Designing an antibody Fv against a DUF4177 domain-containing protein

The starting design is an antibody Fv that sits mainly against one loop of its target, a DUF4177 domain-containing protein from Cystobacterineae, and reaches the neighbouring helix and strands. All structures and outcomes here are computed predictions rather than measurements.

Target sequence: MAPRRFEYRLVQSQEGRVTFVNGHWAGRVPIEEASRSTKPFESCLSVVDWLQTEGQQGWELVSATVEAAGGQNLTRLYLKRELG

Starting design: VH: QITLKESGPTLVKPTQTLTLTCTFSGFSRSTKRVIDSWIRQPPGKALEWLASIMFFDIKFYNPSLKSRLTVTKDTSKNQVVLTMTNMDPVDTATYYCARQTDSNELYWGQGTLVTVSS VL: DIQMTQSPSSLSTSVGDRVTITCRASQDISNDLAWYQQKPGKAPKLLIYDATTLFSGVASRFSGSGSGTDFTFTISSLQPEDVATYFCQQDYFFPLTFGQGTKLEIK

Folding the sequences together gives this model.
Amino acid sequence: MAPRRFEYRLVQSQEGRVTFVNGHWAGRVPIEEASRSTKPFESCLSVVDWLQTEGQQGWELVSATVEAAGGQNLTRLYLKRELG
Amino acid sequence: QITLKESGPTLVKPTQTLTLTCTFSGFSRSTKRVIDSWIRQPPGKALEWLASIMFFDIKFYNPSLKSRLTVTKDTSKNQVVLTMTNMDPVDTATYYCARQTDSNELYWGQGTLVTVSS
Amino acid sequence: DIQMTQSPSSLSTSVGDRVTITCRASQDISNDLAWYQQKPGKAPKLLIYDATTLFSGVASRFSGSGSGTDFTFTISSLQPEDVATYFCQQDYFFPLTFGQGTKLEIK
Repeated sequence: MAPRRFEYRLVQSQEGRVTFVNGHWAGRVPIEEASRSTKPFESCLSVVDWLQTEGQQGWELVSATVEAAGGQNLTRLYLKRELG
Repeated sequence: QITLKESGPTLVKPTQTLTLTCTFSGFSRSTKRVIDSWIRQPPGKALEWLASIMFFDIKFYNPSLKSRLTVTKDTSKNQVVLTMTNMDPVDTATYYCARQTDSNELYWGQGTLVTVSS
Repeated sequence: DIQMTQSPSSLSTSVGDRVTITCRASQDISNDLAWYQQKPGKAPKLLIYDATTLFSGVASRFSGSGSGTDFTFTISSLQPEDVATYFCQQDYFFPLTFGQGTKLEIK
């Protein structure tokens, strides 16, 4: 049997919000505007909403890790989707 | 209710570096998504924002003073520290720290007057 | 940078009068505006945040209105203890900026 193939996505979340997907800003306002804002993550989806949306597109959560950055917790989510 | 207190020297000489510490105590409705700021007020003049530090150690500085300012945060000590280099008599002001919560409420320290004089 | 322009710079009126102070932002700041009261030698005291929300423990005679670029602060009936300087602050974008203040006095 041919091996099953997958594509992967690395997701960063901060304060319960998805901020970067494969290193690309995920907020609904441009990063330049967010970078000056007193509420930089407000335009980002919650992790739960983001996972439900991407799950409808075939993405599965594989693992999550938490690390300390600047006195706050940063969560990384590792997702996969089966190719074709 | 949180309490903020500024501490540091009240008299500095021109060219010296000022270091001020803001110490937080008490309970706040939210302590995770806060913005901590330093603001000064020269006698009889308007308030001037100096620097802010927010979650994930994100820092912002007043552009006209950026080369002279450093803000740091020590969460283990509940402190925010401002360093301002090359002090001049025009920098004489009351220096305040303030915390903005994620509900946009603001809490201010009592302020400390810093006089820059030979 | 967002400039905050306040009007008037000073105001002298009688106890019981309605007081109106305006603040104009140089660009749209949504409702991210605070109003403060400051008495001599004291730290600023937050009265109103998010343009219209009264801070806890603040008297109901104080109110705020507006959004976008034009904001108004009102004292419905001036009391003797309201003698102070009042100013606005935007908290939409860094750098944070303040109005120059309105000195309120009683005739």

Residues are numbered sequentially along each chain. In CDR-L3, light-chain Asp91, Tyr92 and Phe94 form backbone hydrogen bonds to target Thr38 or Arg36, while light-chain Phe93 rests against target Glu33, Arg36 and Ser37. In CDR-H2, heavy-chain Phe55 and Phe56 cover the patch around target Phe41 and Gln72, and heavy-chain Phe60 meets target Ser35. Salt bridges join heavy-chain Arg33 to target Glu15 and light-chain Asp32 to target Lys39. Each trial modifies the incumbent, the best design so far.

Trial 1. Does heavy-chain F55Y + light-chain Y92D make the association less stable? Result: Yes, it is predicted to be less stable, so the starting design stays. Heavy-chain Phe55 lies against target Pro40, Phe41 and Gln72, and light-chain Tyr92 bonds backbone to backbone with target Thr38. The variant cannot be placed reliably, and the effects of the added hydroxyl and the added charge cannot be separated.

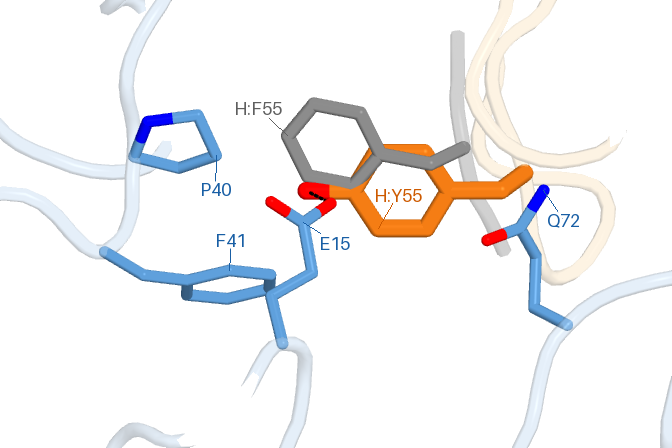
Heavy-chain F55Y, with the old side chain gray, the new one orange, and target Glu15, Pro40, Phe41 and Gln72 blue. Here and below, any dashes link polar atoms that lie close in one sampled model; the text follows the consensus of the predictions, so the two can differ.

Trial 2. Suppose you are considering ordering light-chain F93Y: does it bind better or worse than the incumbent? Result: Worse; predicted binding drops, and phenylalanine stays. Its ring lies across target Glu33, Arg36 and Ser37, where the helix gives way to the loop. A hydroxyl may be hard to accommodate there, but the variant's position is too uncertain to tell.

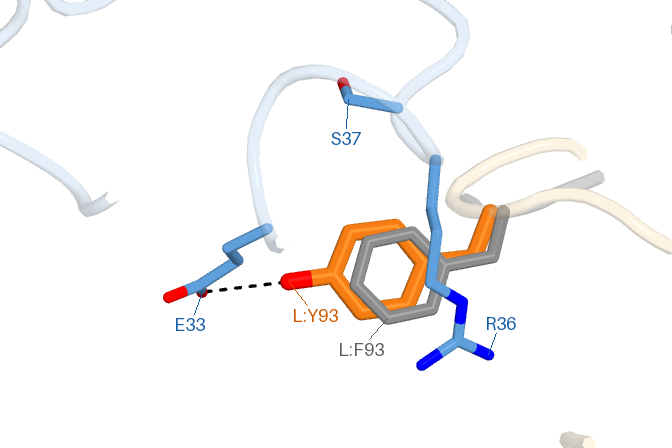
Light-chain F93Y beside target Glu33, Arg36 and Ser37.

Trial 3. Does heavy-chain R33K + light-chain F93A disrupt association with the target? Result: Yes, modelled association is disrupted, and neither substitution is kept. In CDR-H1, lysine retains the charge that pairs with target Glu15 but has less reach, while alanine removes the ring covering target Glu33, Arg36 and Ser37. Either could be responsible, and no dependable structure emerges.

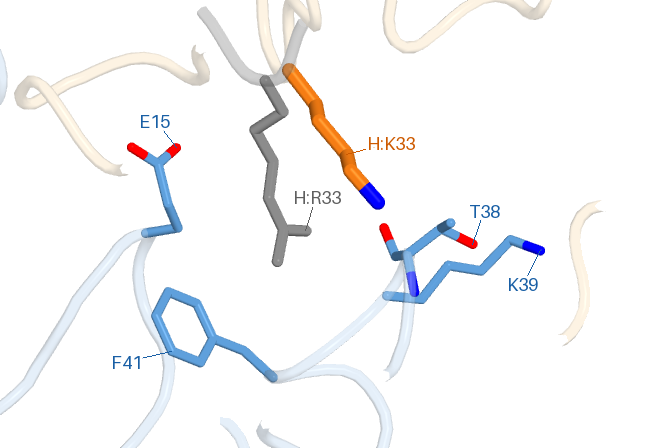
Heavy-chain R33K, overlaid on the incumbent's pose, with target Glu15, Thr38, Lys39 and Phe41.

Trial 4. Does heavy-chain F55G make the complex less stable? Result: No, computed stability rises, and this variant becomes the incumbent. Where phenylalanine meets target Pro40, Phe41 and Gln72, glycine only grazes Gln72. Heavy-chain Arg33 gains a hydrogen bond to the target Thr38 backbone, and heavy-chain Asp57 reaches target Gly70. Heavy-chain Phe56 trades target Gln14 and Ala69 for Gly71, while heavy-chain Lys32 loses its backbone bond to target Gln72. Removing the bulky ring may let the heavy-chain loops settle more comfortably.

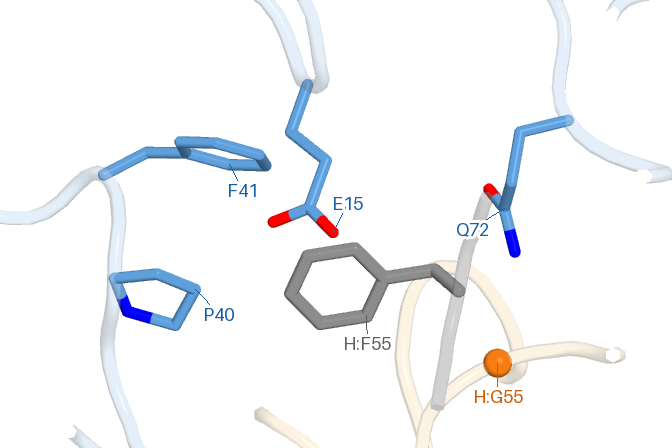
Heavy-chain F55G with target Glu15, Pro40, Phe41 and Gln72.

Trial 5. Would light-chain Y92D + F93A bind better or worse than the incumbent? Result: Far worse; predicted binding falls sharply, and the pair is dropped. These adjacent CDR-L3 aromatics supply a backbone bond to target Thr38 and cover for target Glu33, Arg36 and Ser37. Losing both rings plausibly undermines the loop's fit, although the new contacts cannot be established.

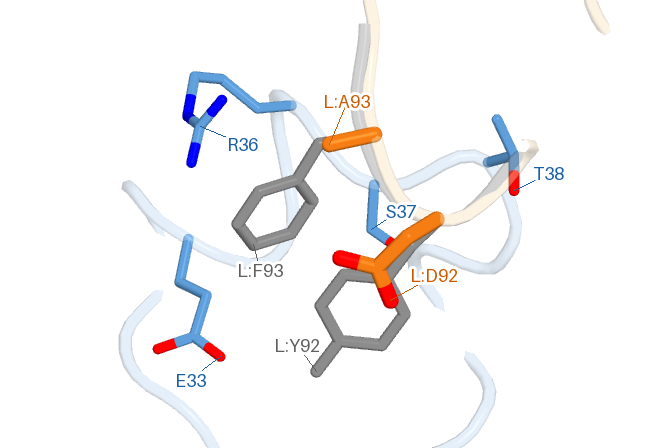
Light-chain Y92D + F93A with target Glu33, Arg36, Ser37 and Thr38.

Trial 6. Does light-chain F94Y disrupt the association? Result: Yes, disruption is predicted, so the incumbent stands. Tyrosine preserves the backbone bond to target Arg36 and the packing against target Ser37 and Thr38. However, heavy-chain Arg33 and Ile35 both lose their contacts with target Thr38, suggesting that the hydroxyl shifts how the two chains share this loop.

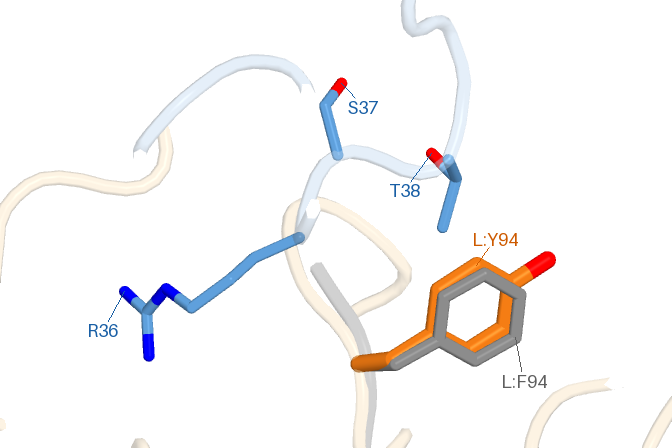
Light-chain F94Y beside target Arg36, Ser37 and Thr38.

Trial 7. Does heavy-chain R33H + light-chain F94Q make the association less stable? Result: Yes, it is modelled as far less stable, and neither is carried forward. Histidine, shorter and mostly neutral, is unlikely to reproduce arginine's bonds to target Glu15 and Thr38. Glutamine replaces the ring lying against target Ser37 and Thr38 with a polar amide. Without a trustworthy placement, both explanations remain inferences.

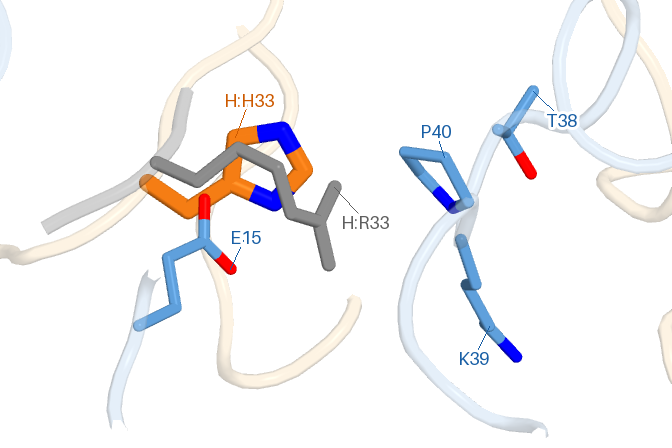
Heavy-chain R33H, overlaid on the incumbent's pose, with target Glu15, Thr38, Lys39 and Pro40.

Trial 8. If you order heavy-chain G55A + light-chain D91L, should you expect better or worse binding? Result: Better; predicted binding improves, and both substitutions join the incumbent. Alanine rests against target Gln72, and leucine keeps aspartate's backbone bond to target Thr38. Heavy-chain Phe56 leaves target Gly71 and gains Gln14, Phe41 and Asn73, although heavy-chain Arg33 loses its bonds to target Glu15 and Thr38. The benefit could come from the added methyl group, the replacement of a charge with a nonpolar side chain, or both.

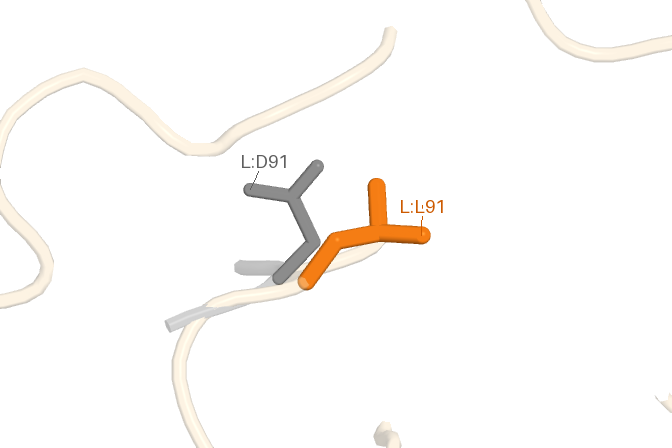
Light-chain D91L, with no target residue close enough to draw.

Trial 9. Does light-chain Y92D alone disrupt association? Result: Yes, computed association weakens, and tyrosine stays. The backbone hydrogen bonds to target Thr38 survive, so the contacts do not explain the loss. The ring may support the loop's shape, or a negative charge may be unwelcome near target Glu33.

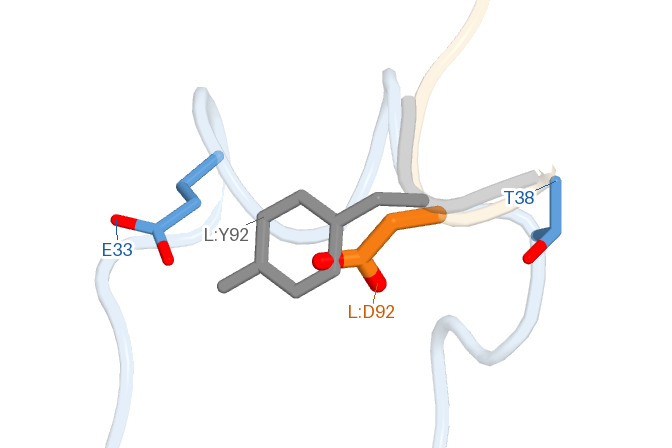
Light-chain Y92D with target Glu33 and Thr38.

Trial 10. Does heavy-chain F60H destabilize the complex? Result: No, it is predicted to be far more stable, making this the incumbent. Phenylalanine presses against target Ser35 in the helix, whereas histidine only brushes it, and heavy-chain Arg33 regains its salt bridge to target Glu15. A smaller, more polar ring may suit this polar spot and let the heavy chain seat better.

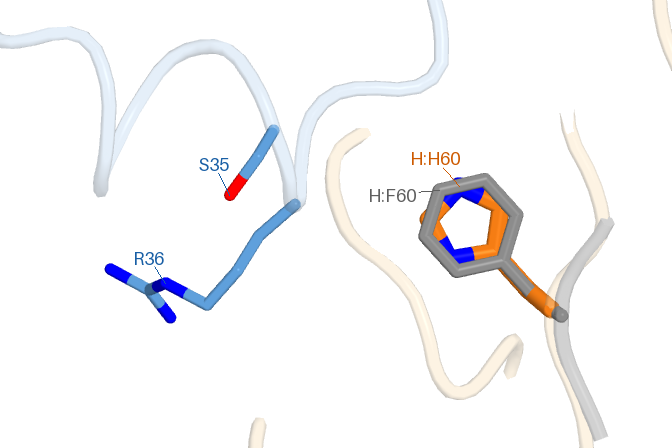
Heavy-chain F60H beside target Ser35 and Arg36.

Trial 11. Would heavy-chain A55I + light-chain F93L be a better or worse binder to order? Result: Worse; modelled binding drops, and the incumbent remains. Isoleucine reaches target Glu15 and Phe41 as well as Gln72, while heavy-chain Arg33 and Phe56 both lose touch with target Glu15. Leucine keeps target Arg36 and Ser37 but misses Glu33. Isoleucine may crowd its neighbours, though the missing light-chain ring could matter just as much.

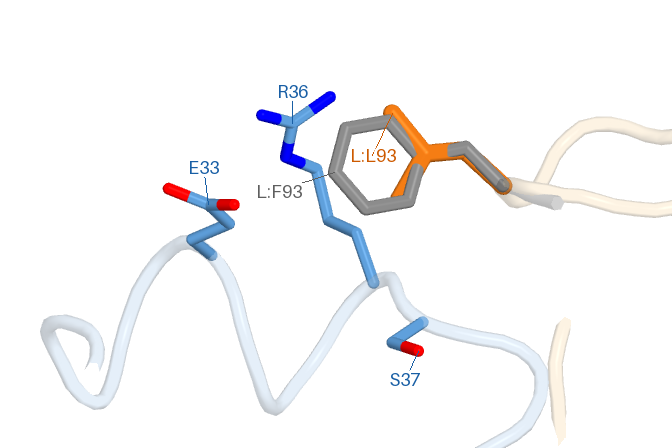
Light-chain F93L with target Glu33, Arg36 and Ser37.

Trial 12. Does heavy-chain Q100M disrupt the association? Result: No, predicted association is essentially unaffected, and glutamine is retained. Neither side chain at this CDR-H3 position contacts the target consistently. The salt bridge between heavy-chain Arg33 and target Glu15 disappears without evident cost, so that bridge alone probably does not decide the outcome.

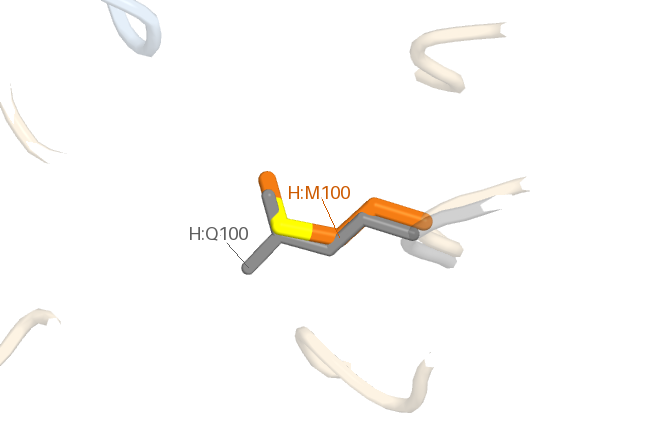
Heavy-chain Q100M, with no target residue near enough to show.

Trial 13. Does heavy-chain F56R make the association less stable? Result: Yes, computed stability falls, and the substitution is set aside. Phenylalanine nestles among target Gln14, Glu15, Phe41, Gln72, Asn73 and Leu74. Arginine lies against only Gln72 and hydrogen-bonds to the Asn73 backbone, while heavy-chain Met54 loses contact with target Thr38. The new polar bond apparently cannot replace the ring's broad packing.

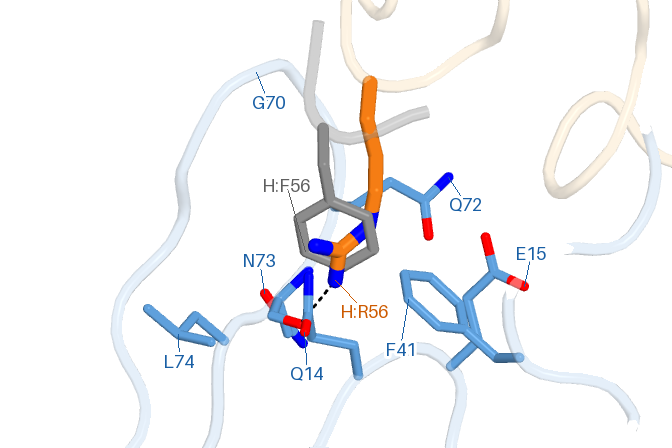
Heavy-chain F56R among target Gln14, Glu15, Phe41, Gln72, Asn73 and Leu74.

Trial 14. Is heavy-chain K32L likely to bind better or worse than the incumbent? Result: Neither; predicted binding is about the same, so lysine stays. At this CDR-H1 position, lysine just skims target Gln72, whereas leucine forms a backbone hydrogen bond to it. Such a bond needs no particular side chain, which may explain the tolerance.

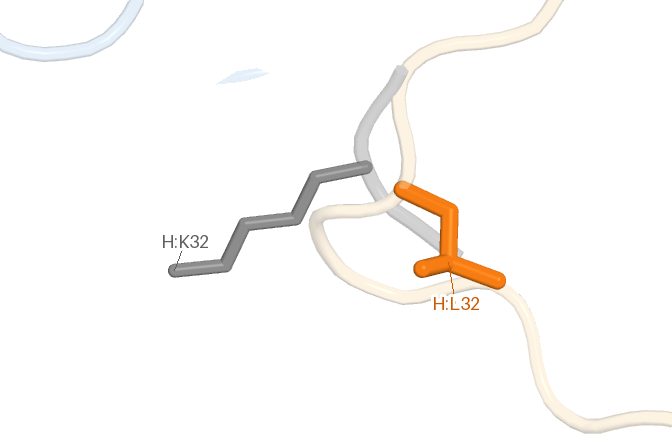
Heavy-chain K32L, with no target residue within drawing distance.

Trial 15. Does heavy-chain F56W + light-chain F93S disrupt association? Result: No, modelled association is about unchanged, and the incumbent is kept. Tryptophan covers target Gln14, Phe41, Gln72 and Leu74 and hydrogen-bonds to target Glu15, which loses its salt bridge with heavy-chain Arg33. Serine makes only glancing contact with target Arg36, Ser37 and Thr38. A gain at one site might offset a loss at the other, but neither substitution is tested alone.

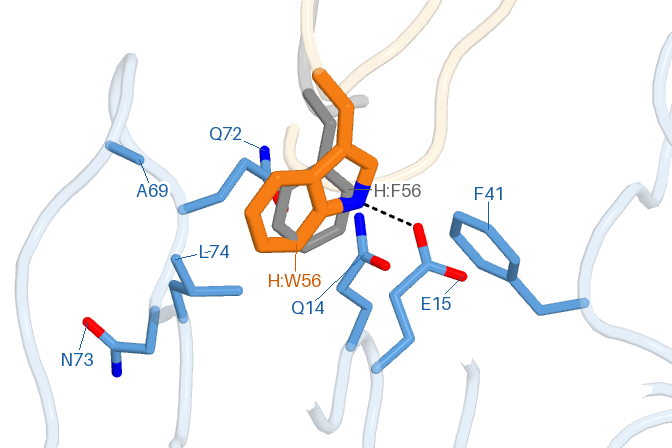
Heavy-chain F56W among target Gln14, Glu15, Phe41, Gln72, Asn73 and Leu74.

The best design overall comes from trial 10. It carries heavy-chain F55A + F60H and light-chain D91L, has a confidently modelled interface, and is predicted to bind far better than the start.

Final design: VH: QITLKESGPTLVKPTQTLTLTCTFSGFSRSTKRVIDSWIRQPPGKALEWLASIMAFDIKHYNPSLKSRLTVTKDTSKNQVVLTMTNMDPVDTATYYCARQTDSNELYWGQGTLVTVSS VL: DIQMTQSPSSLSTSVGDRVTITCRASQDISNDLAWYQQKPGKAPKLLIYDATTLFSGVASRFSGSGSGTDFTFTISSLQPEDVATYFCQQLYFFPLTFGQGTKLEIK

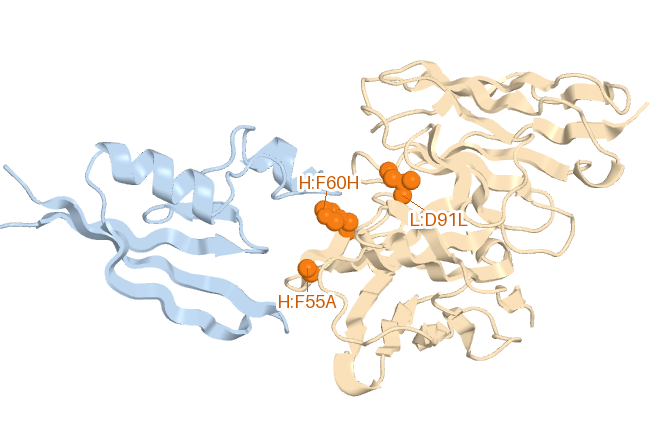
The whole final complex, with the target pale blue, the binder pale orange, and side chains that differ from the start as orange spheres.

What does this target want from a binder? Along target Arg36 to Thr38, the predictions favor backbone hydrogen bonds from CDR-L3, with light-chain Tyr92, Phe93 and Phe94 kept intact. On the patch around target Phe41 and Leu74, they favor an aromatic ring at heavy-chain position 56, with a small glycine or alanine at 55. Near target Ser35, they strongly prefer histidine to phenylalanine at heavy-chain position 60. Light-chain Leu91 fits too, though its own contribution is unresolved.

Around that core, the best design keeps nonpolar heavy-chain Ile35 and Met54 against target Thr38, and pairs heavy-chain Arg33 with target Glu15 and light-chain Asp32 with target Lys39. The predictions argue against bulk at heavy-chain position 55, arginine at heavy-chain 56, aspartate at light-chain 92, and tyrosine at light-chain 93 or 94.